# Substitutions in a nanobody directed at an allantoicase domain-containing protein

## The starting design and its footprint

The starting design was a 122-residue nanobody (VHH) modelled against an allantoicase domain-containing protein. All structures and binding outcomes described here were predicted by computation, and none came from an experiment.

Target sequence: MNLLALECGADQVAWSDAHYGEPRKLLRPGRGINMGDGWETRRRREPGNDWCILALGHKGIPESIEVDTAHFKGNFPAACSIQAACVEADEGTAASLVTQSMFWPTLMERQSLEADAIMKFTDLKELGAITHIRFNMIPDGGVSRLRLFGKPVL

Starting nanobody sequence: QVQLVESGGGSVQAGGSLRLSCAASGSTSGIFLTGWYRQAPGKQRELVAAIASGQPAKYADFVKGRFTISRDNAKNTVYLQMNSLKPEDTAVYYCKALKPSPRNPGNFPEYWGQGTQVTVSS

Here is the predicted structure of the unmutated complex.
Amino acid sequence: MNLLALECGADQVAWSDAHYGEPRKLLRPGRGINMGDGWETRRRREPGNDWCILALGHKGIPESIEVDTAHFKGNFPAACSIQAACVEADEGTAASLVTQSMFWPTLMERQSLEADAIMKFTDLKELGAITHIRFNMIPDGGVSRLRLFGKPVL
Amino acid sequence: QVQLVESGGGSVQAGGSLRLSCAASGSTSGIFLTGWYRQAPGKQRELVAAIASGQPAKYADFVKGRFTISRDNAKNTVYLQMNSLKPEDTAVYYCKALKPSPRNPGNFPEYWGQGTQVTVSS
């Protein structure tokens, strides 16, 4: 099951930048139609990386991740990583999650990305059930789709 | 709009101590002073210490108990107490903050100070 499916209740919460396209587009069904149908940030002039926080549609245990850079041929990120947590129902404000997410344990270590491709990753840390992820682009650029396959938990 | 100013840097002998301060001023509503980073010549900027409400402070492995981060929310100021300094700690030290965008409530742009030089002589 894709725990980040927009049609199943997943949504964007917060982001560092979304100048050319918002993170919610990562969660859409199917492959991206064009470069505008994805999350894309400005080229960074300062150190650091761009990030977004996504709420899962269902609490679940992750098994694999797909990152799709469709249409991003020169402006895809060099790498990405994912942090994750199980957030209590009464702690879910965007502001609180932004600060907490810096401390979330790693789900997926830094992985190199390729242009205009679907990449699948299965070497995930065992964090148990999660409700939120922090998706890090390193340092910036665009990603078309993000999938988080796993088993929903009640 | 928001300005972060680091202070307290300088030159010190190995084994010495320094206390860095970072104060936020200007449009500070909703600002989060998140921690300290450093950049040595020829290296990428790296996390030194991070802080958030209700969380234990997070330190890079190289800190090994020598540094302590703290925050004064009333003054919008974050501190880094640096003890047992080594020549390898020589770098420009930066603070970082996040502030919600008034026009885009989910957007949290980053703000950096100009940095303060720390030089540790052997």

Residues are numbered sequentially along each chain, without an antibody numbering scheme. The nanobody's CDR1 and CDR2 lay against a helical stretch of the target that included A95, T99, M102 and F103. CDR3 formed backbone hydrogen bonds with target W15, set F108 between that strand and the helical stretch, and made a salt bridge from E110 to target R44. Framework residues R45 and W112 rested on the target loop at P47 and E46.

Each candidate was built from the best design so far, called the reference, and compared with it. All substitutions were in the nanobody.

## The W15 strand and the helical face

The first candidate carried N107M in CDR3, and the predicted verdict was neutral. N107 had rested on target W15; methionine kept that contact and also reached D17. The extra reach brought no evident benefit, and the starting design remained the reference.

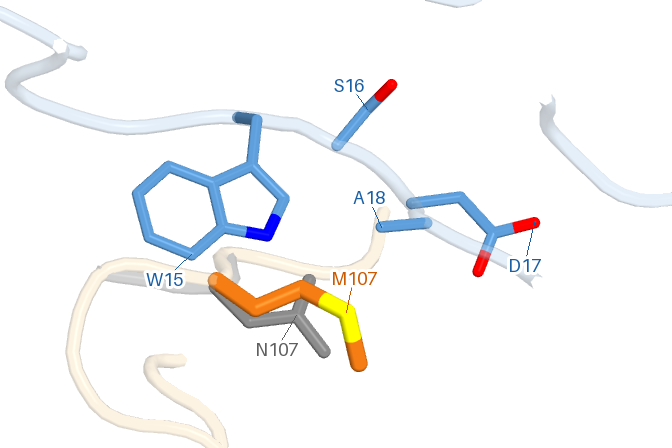
N107M beside target W15, S16, D17 and A18, with the old side chain in gray, the new one in orange and target residues in blue. Each close-up shows one of several predicted models, with close polar atoms joined by dashes; some don't hold up in repeat predictions, and the text doesn't count them.

With P56L in CDR2 and N107F, predicted binding stayed about level. P56 had grazed target F103, whereas leucine made no consistent contact. F107 spread from target W15 onto S16 and D17, polar residues that probably offered an aromatic ring little. Neither substitution was kept.

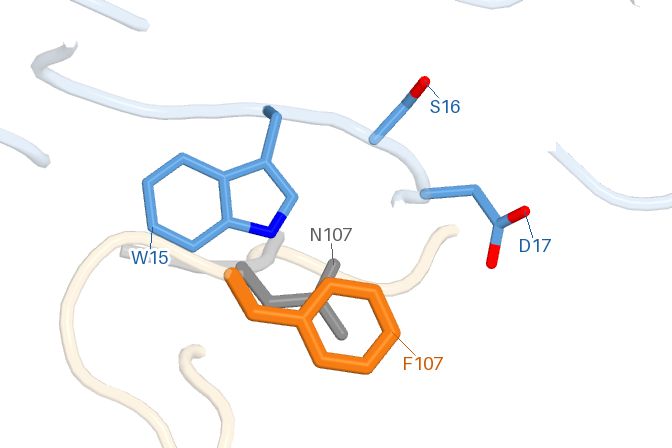
N107F with target W15, S16 and D17.

The F32I substitution in CDR1 was predicted to help. Phenylalanine had touched target A95 and T99, and the smaller isoleucine touched only A95. Around it, nanobody L33 gained contacts with target T99 and M102, and framework Y37 replaced T34 against M102. Removing the ring may have let these neighbours settle onto the helix. This candidate became the reference.

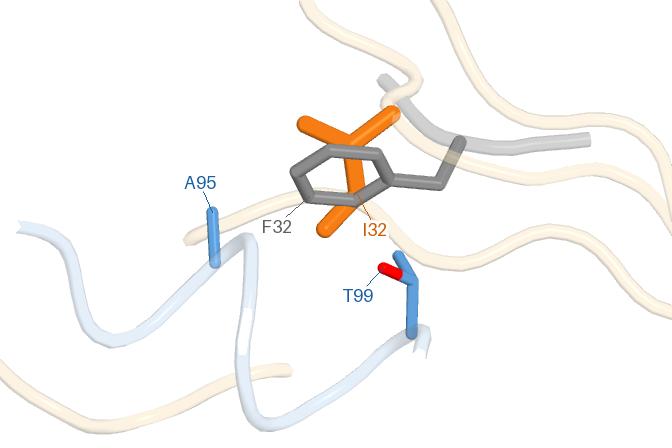
F32I with target A95 and T99.

The pair K58R, in CDR2, and N107L was classed by the prediction as affinity-enhancing. Position 58 still lay on target F103 and position 107 on W15. Nanobody I32 gained target T99, while nanobody Q44 lost a hydrogen bond to target R110. Arginine's flat guanidinium group and leucine's nonpolar surface can both suit aromatic partners, but neither substitution was tested alone. Both joined F32I in the new reference.

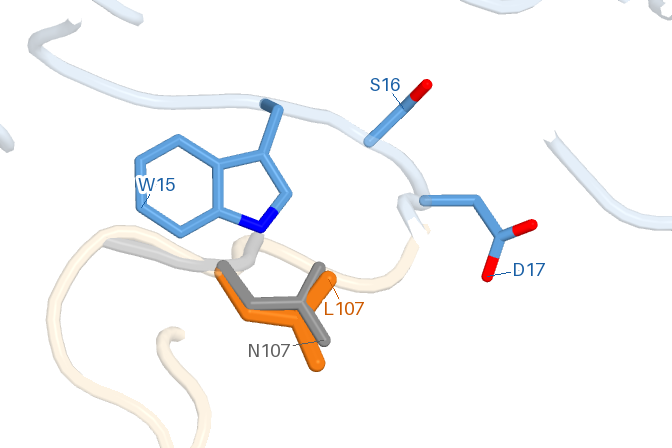
N107L with target W15, S16 and D17.

## The pocket at W51 and the helix near T99

In the model, F108A in CDR3 seemed to diminish affinity sharply. The phenylalanine had occupied a largely nonpolar pocket formed by target A14, W51, A94, A95 and V98. Alanine kept the backbone hydrogen bond to W15 but reached only W51 and V98. Nanobody I32 and L33 also lost helix contacts, and new ones from T34, A52 and L98 did not compensate. An underfilled pocket was the likely cause, and F108 was retained.

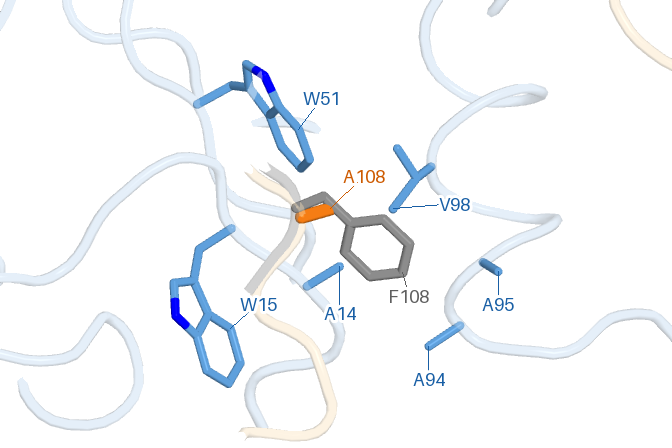
F108A with target A14, W15, W51, A94, A95 and V98.

Together, A52S in CDR2 and F108T were predicted to destabilize the complex greatly. Serine only skimmed target T99, where alanine had sat closely. Threonine preserved the backbone bond to target W15 but touched only W51 in the pocket, a residue that nanobody E110 now also leaned on. The loss resembled that of F108A, although the serine's share was unknown. The pair was discarded.

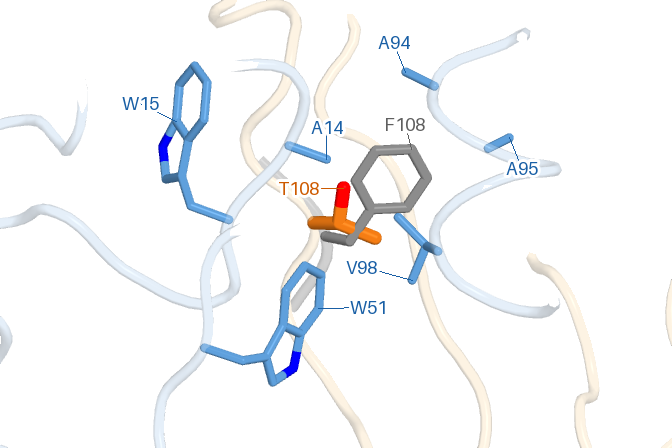
F108T with target A14, W15, W51, A94, A95 and V98.

For Q55L in CDR2, the computed verdict was a loss. Glutamine had brushed target S96 and T99, and leucine brushed only T99. A polar side chain may better suit this position near two hydroxyl groups, though such light contacts explained little. Q55 stayed.

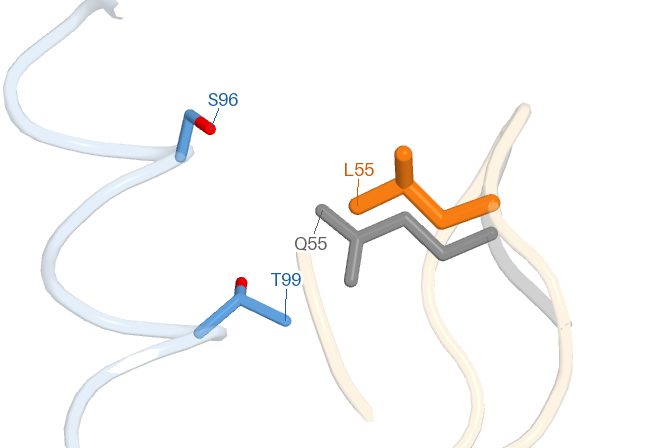
Q55L with target S96 and T99.

With A52W and F108T, predicted binding fell steeply. Tryptophan still met target T99, but threonine retained only the backbone bond to W15. Nanobody L98 gained target V98, while I32 lost A95 and T99, and L33 lost T99. Added bulk at position 52 evidently did not make up for the vacated pocket and may have displaced CDR1. The reference was unchanged.

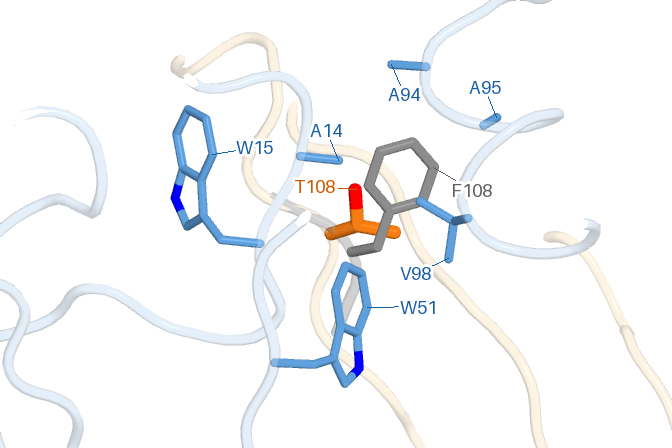
F108T, from the candidate also carrying A52W, with target A14, W15, W51, A94, A95 and V98.

The F108R substitution was predicted to hurt badly. The complex could not be modelled with confidence, so no new contacts could be compared with those of phenylalanine. Arginine is large, but burying its charge in a nonpolar pocket would presumably be costly. It was not adopted.

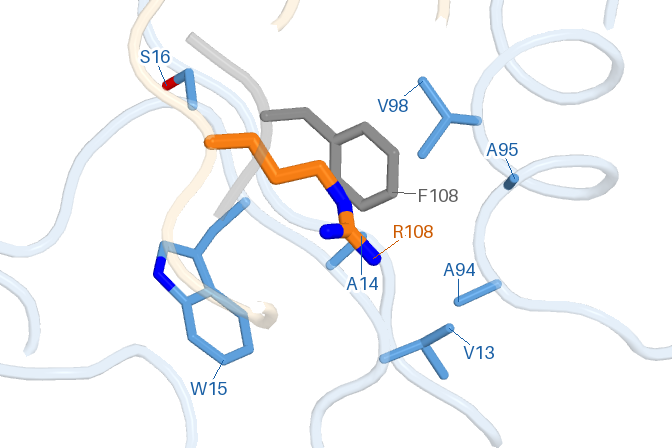
F108R with target V13, A14, W15, S16, A94, A95 and V98.

## The M102–F103 patch and the CDR3 flanks

The R58W candidate was classed as strongly affinity-lowering in the prediction. Both side chains lay against target F103, so the contacts did not account for the drop. The rigid indole may have fitted less well than flexible arginine, or the charge may have mattered. R58 was kept.

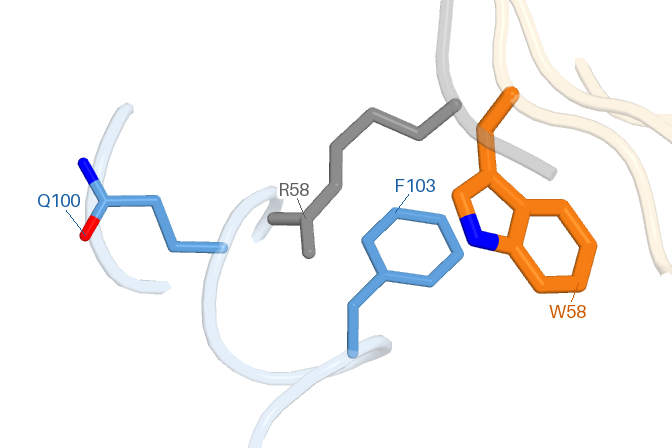
R58W with target Q100 and F103.

The combination of L33E in CDR1 and R58L seemed to diminish modelled affinity. Glutamate kept target M102 but lost T99. Leucine remained on target F103, while nanobody A50 lost its contact there. A carboxylate would be a poor partner for methionine, but removing the arginine could also have contributed. Neither was carried forward.

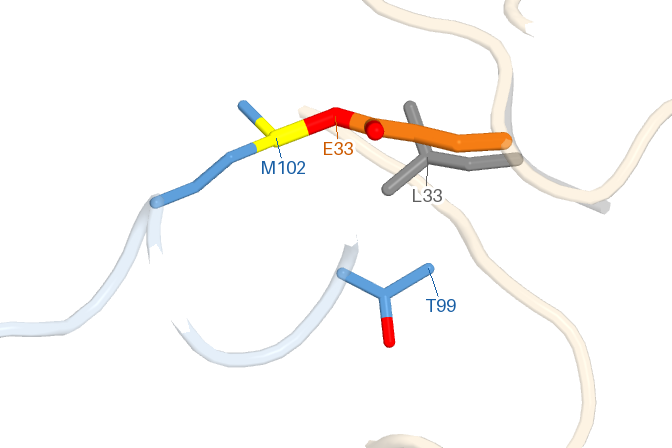
L33E with target T99 and M102.

In CDR3, L98I with E110D left the predicted stability of the complex about the same. Leucine had lightly touched target V98 and M102, whereas isoleucine sat firmly on V98. The shorter aspartate preserved the salt bridge to target R44 but lost the hydrogen bond to W51. These effects may have been small or may have cancelled, and the reference stood.

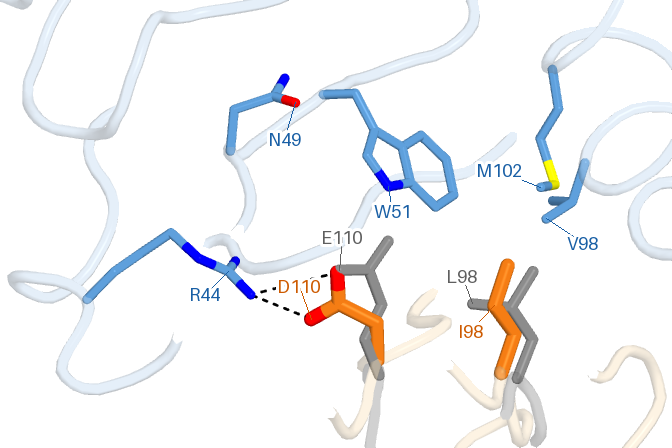
E110D and L98I with target R44, N49, W51, V98 and M102.

For L107Y, the computed verdict was neutral. Tyrosine kept the contact with target W15 and added S16. As with methionine and phenylalanine earlier, extending along the adjoining loop gave no clear advantage, which suggested a tolerant position. L107 remained.

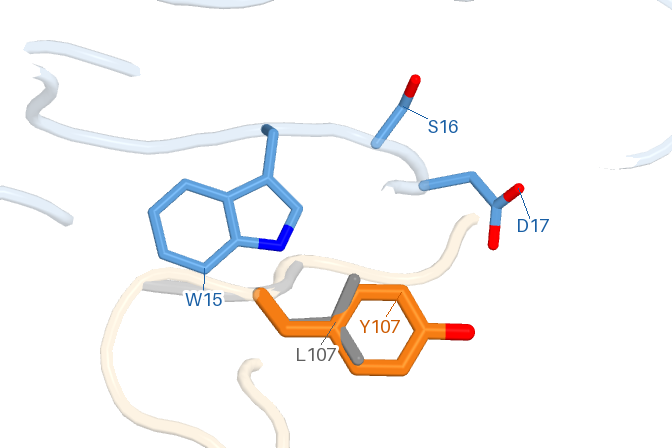
L107Y with target W15, S16 and D17.

With A50W in CDR2, predicted binding went down. Alanine had touched only target F103, while tryptophan reached T99, M102 and F103. The broader contact may have reflected crowding where the nanobody already lay close to the helix. Alanine was retained.

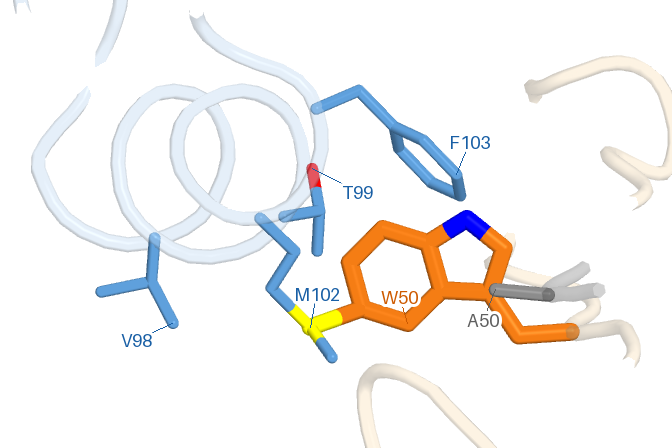
A50W with target V98, T99, M102 and F103.

The pairing of A52L with P105Y in CDR3 was predicted to hurt severely. Position 52 still rested on target T99, and position 105 still only grazed W15, so the contacts offered no explanation. Crowding at the helix or loss of proline's restraint on the loop was possible, but the two could not be separated. Both were dropped.

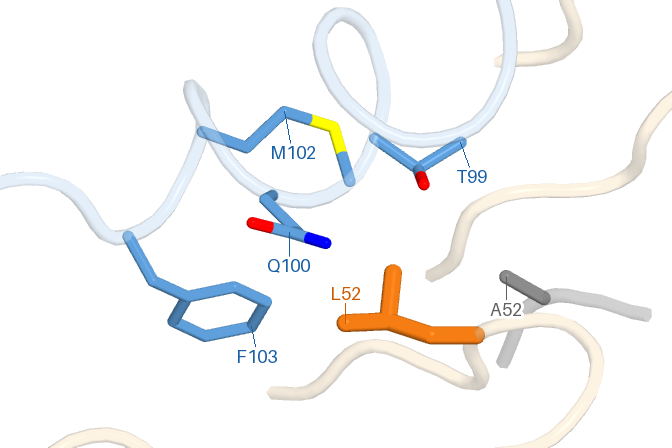
A52L with target T99, Q100, M102 and F103.

The Q55H candidate was classed by the prediction as affinity-lowering. Histidine kept a faint contact with target S96 but not T99, and nanobody I32 also lost T99. Given the leucine result, polarity alone seemed insufficient, and glutamine's flexible amide may have mattered. The reference was kept.

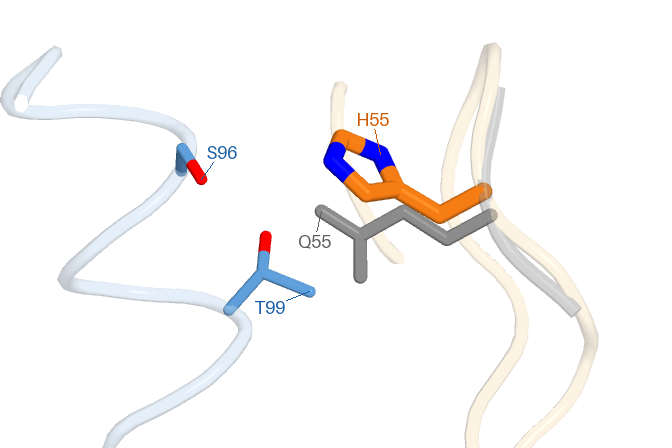
Q55H with target S96 and T99.

## The complete interface

The best design overall carried F32I, K58R and N107L. Its interface was modelled with confidence, and it was predicted to bind better than the starting design.

Final nanobody sequence: QVQLVESGGGSVQAGGSLRLSCAASGSTSGIILTGWYRQAPGKQRELVAAIASGQPARYADFVKGRFTISRDNAKNTVYLQMNSLKPEDTAVYYCKALKPSPRNPGLFPEYWGQGTQVTVSS

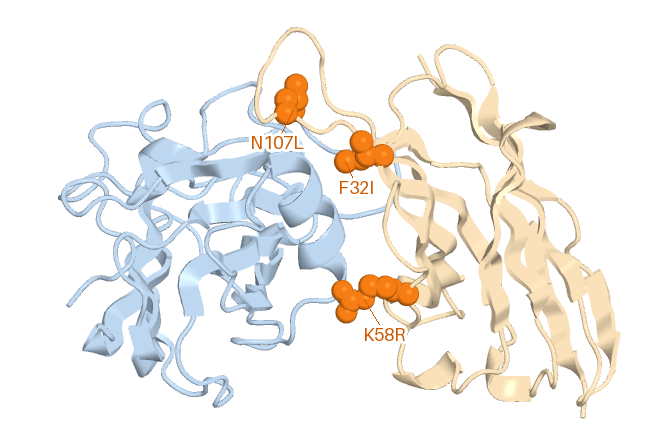
The final complex, with the target in pale blue, the nanobody in pale orange and side chains that differ from the start as orange spheres.

The predictions most clearly favored phenylalanine at nanobody position 108, filling the pocket of target A14, W51, A94, A95 and V98. Every candidate with a small or charged residue there fared far worse. The backbones of nanobody G106 and F108 bonded to target W15, and leucine covered its side chain from position 107, where tyrosine did about as well. An acidic residue at 110 paired with target R44, while framework R45 and W112 met the target's E46–P47 loop.

Along the target helix from A95 to F103, the predictions favored aliphatic I32 and L33, small A50 and A52, glutamine at 55 and arginine at 58, supported by framework Y37 and L47. The evidence for L33 and A52 came only from paired substitutions. The predictions argued against tryptophan at 50 or 58 and against leucine or histidine at 55, and they did not reward a side chain merely for touching more of the target.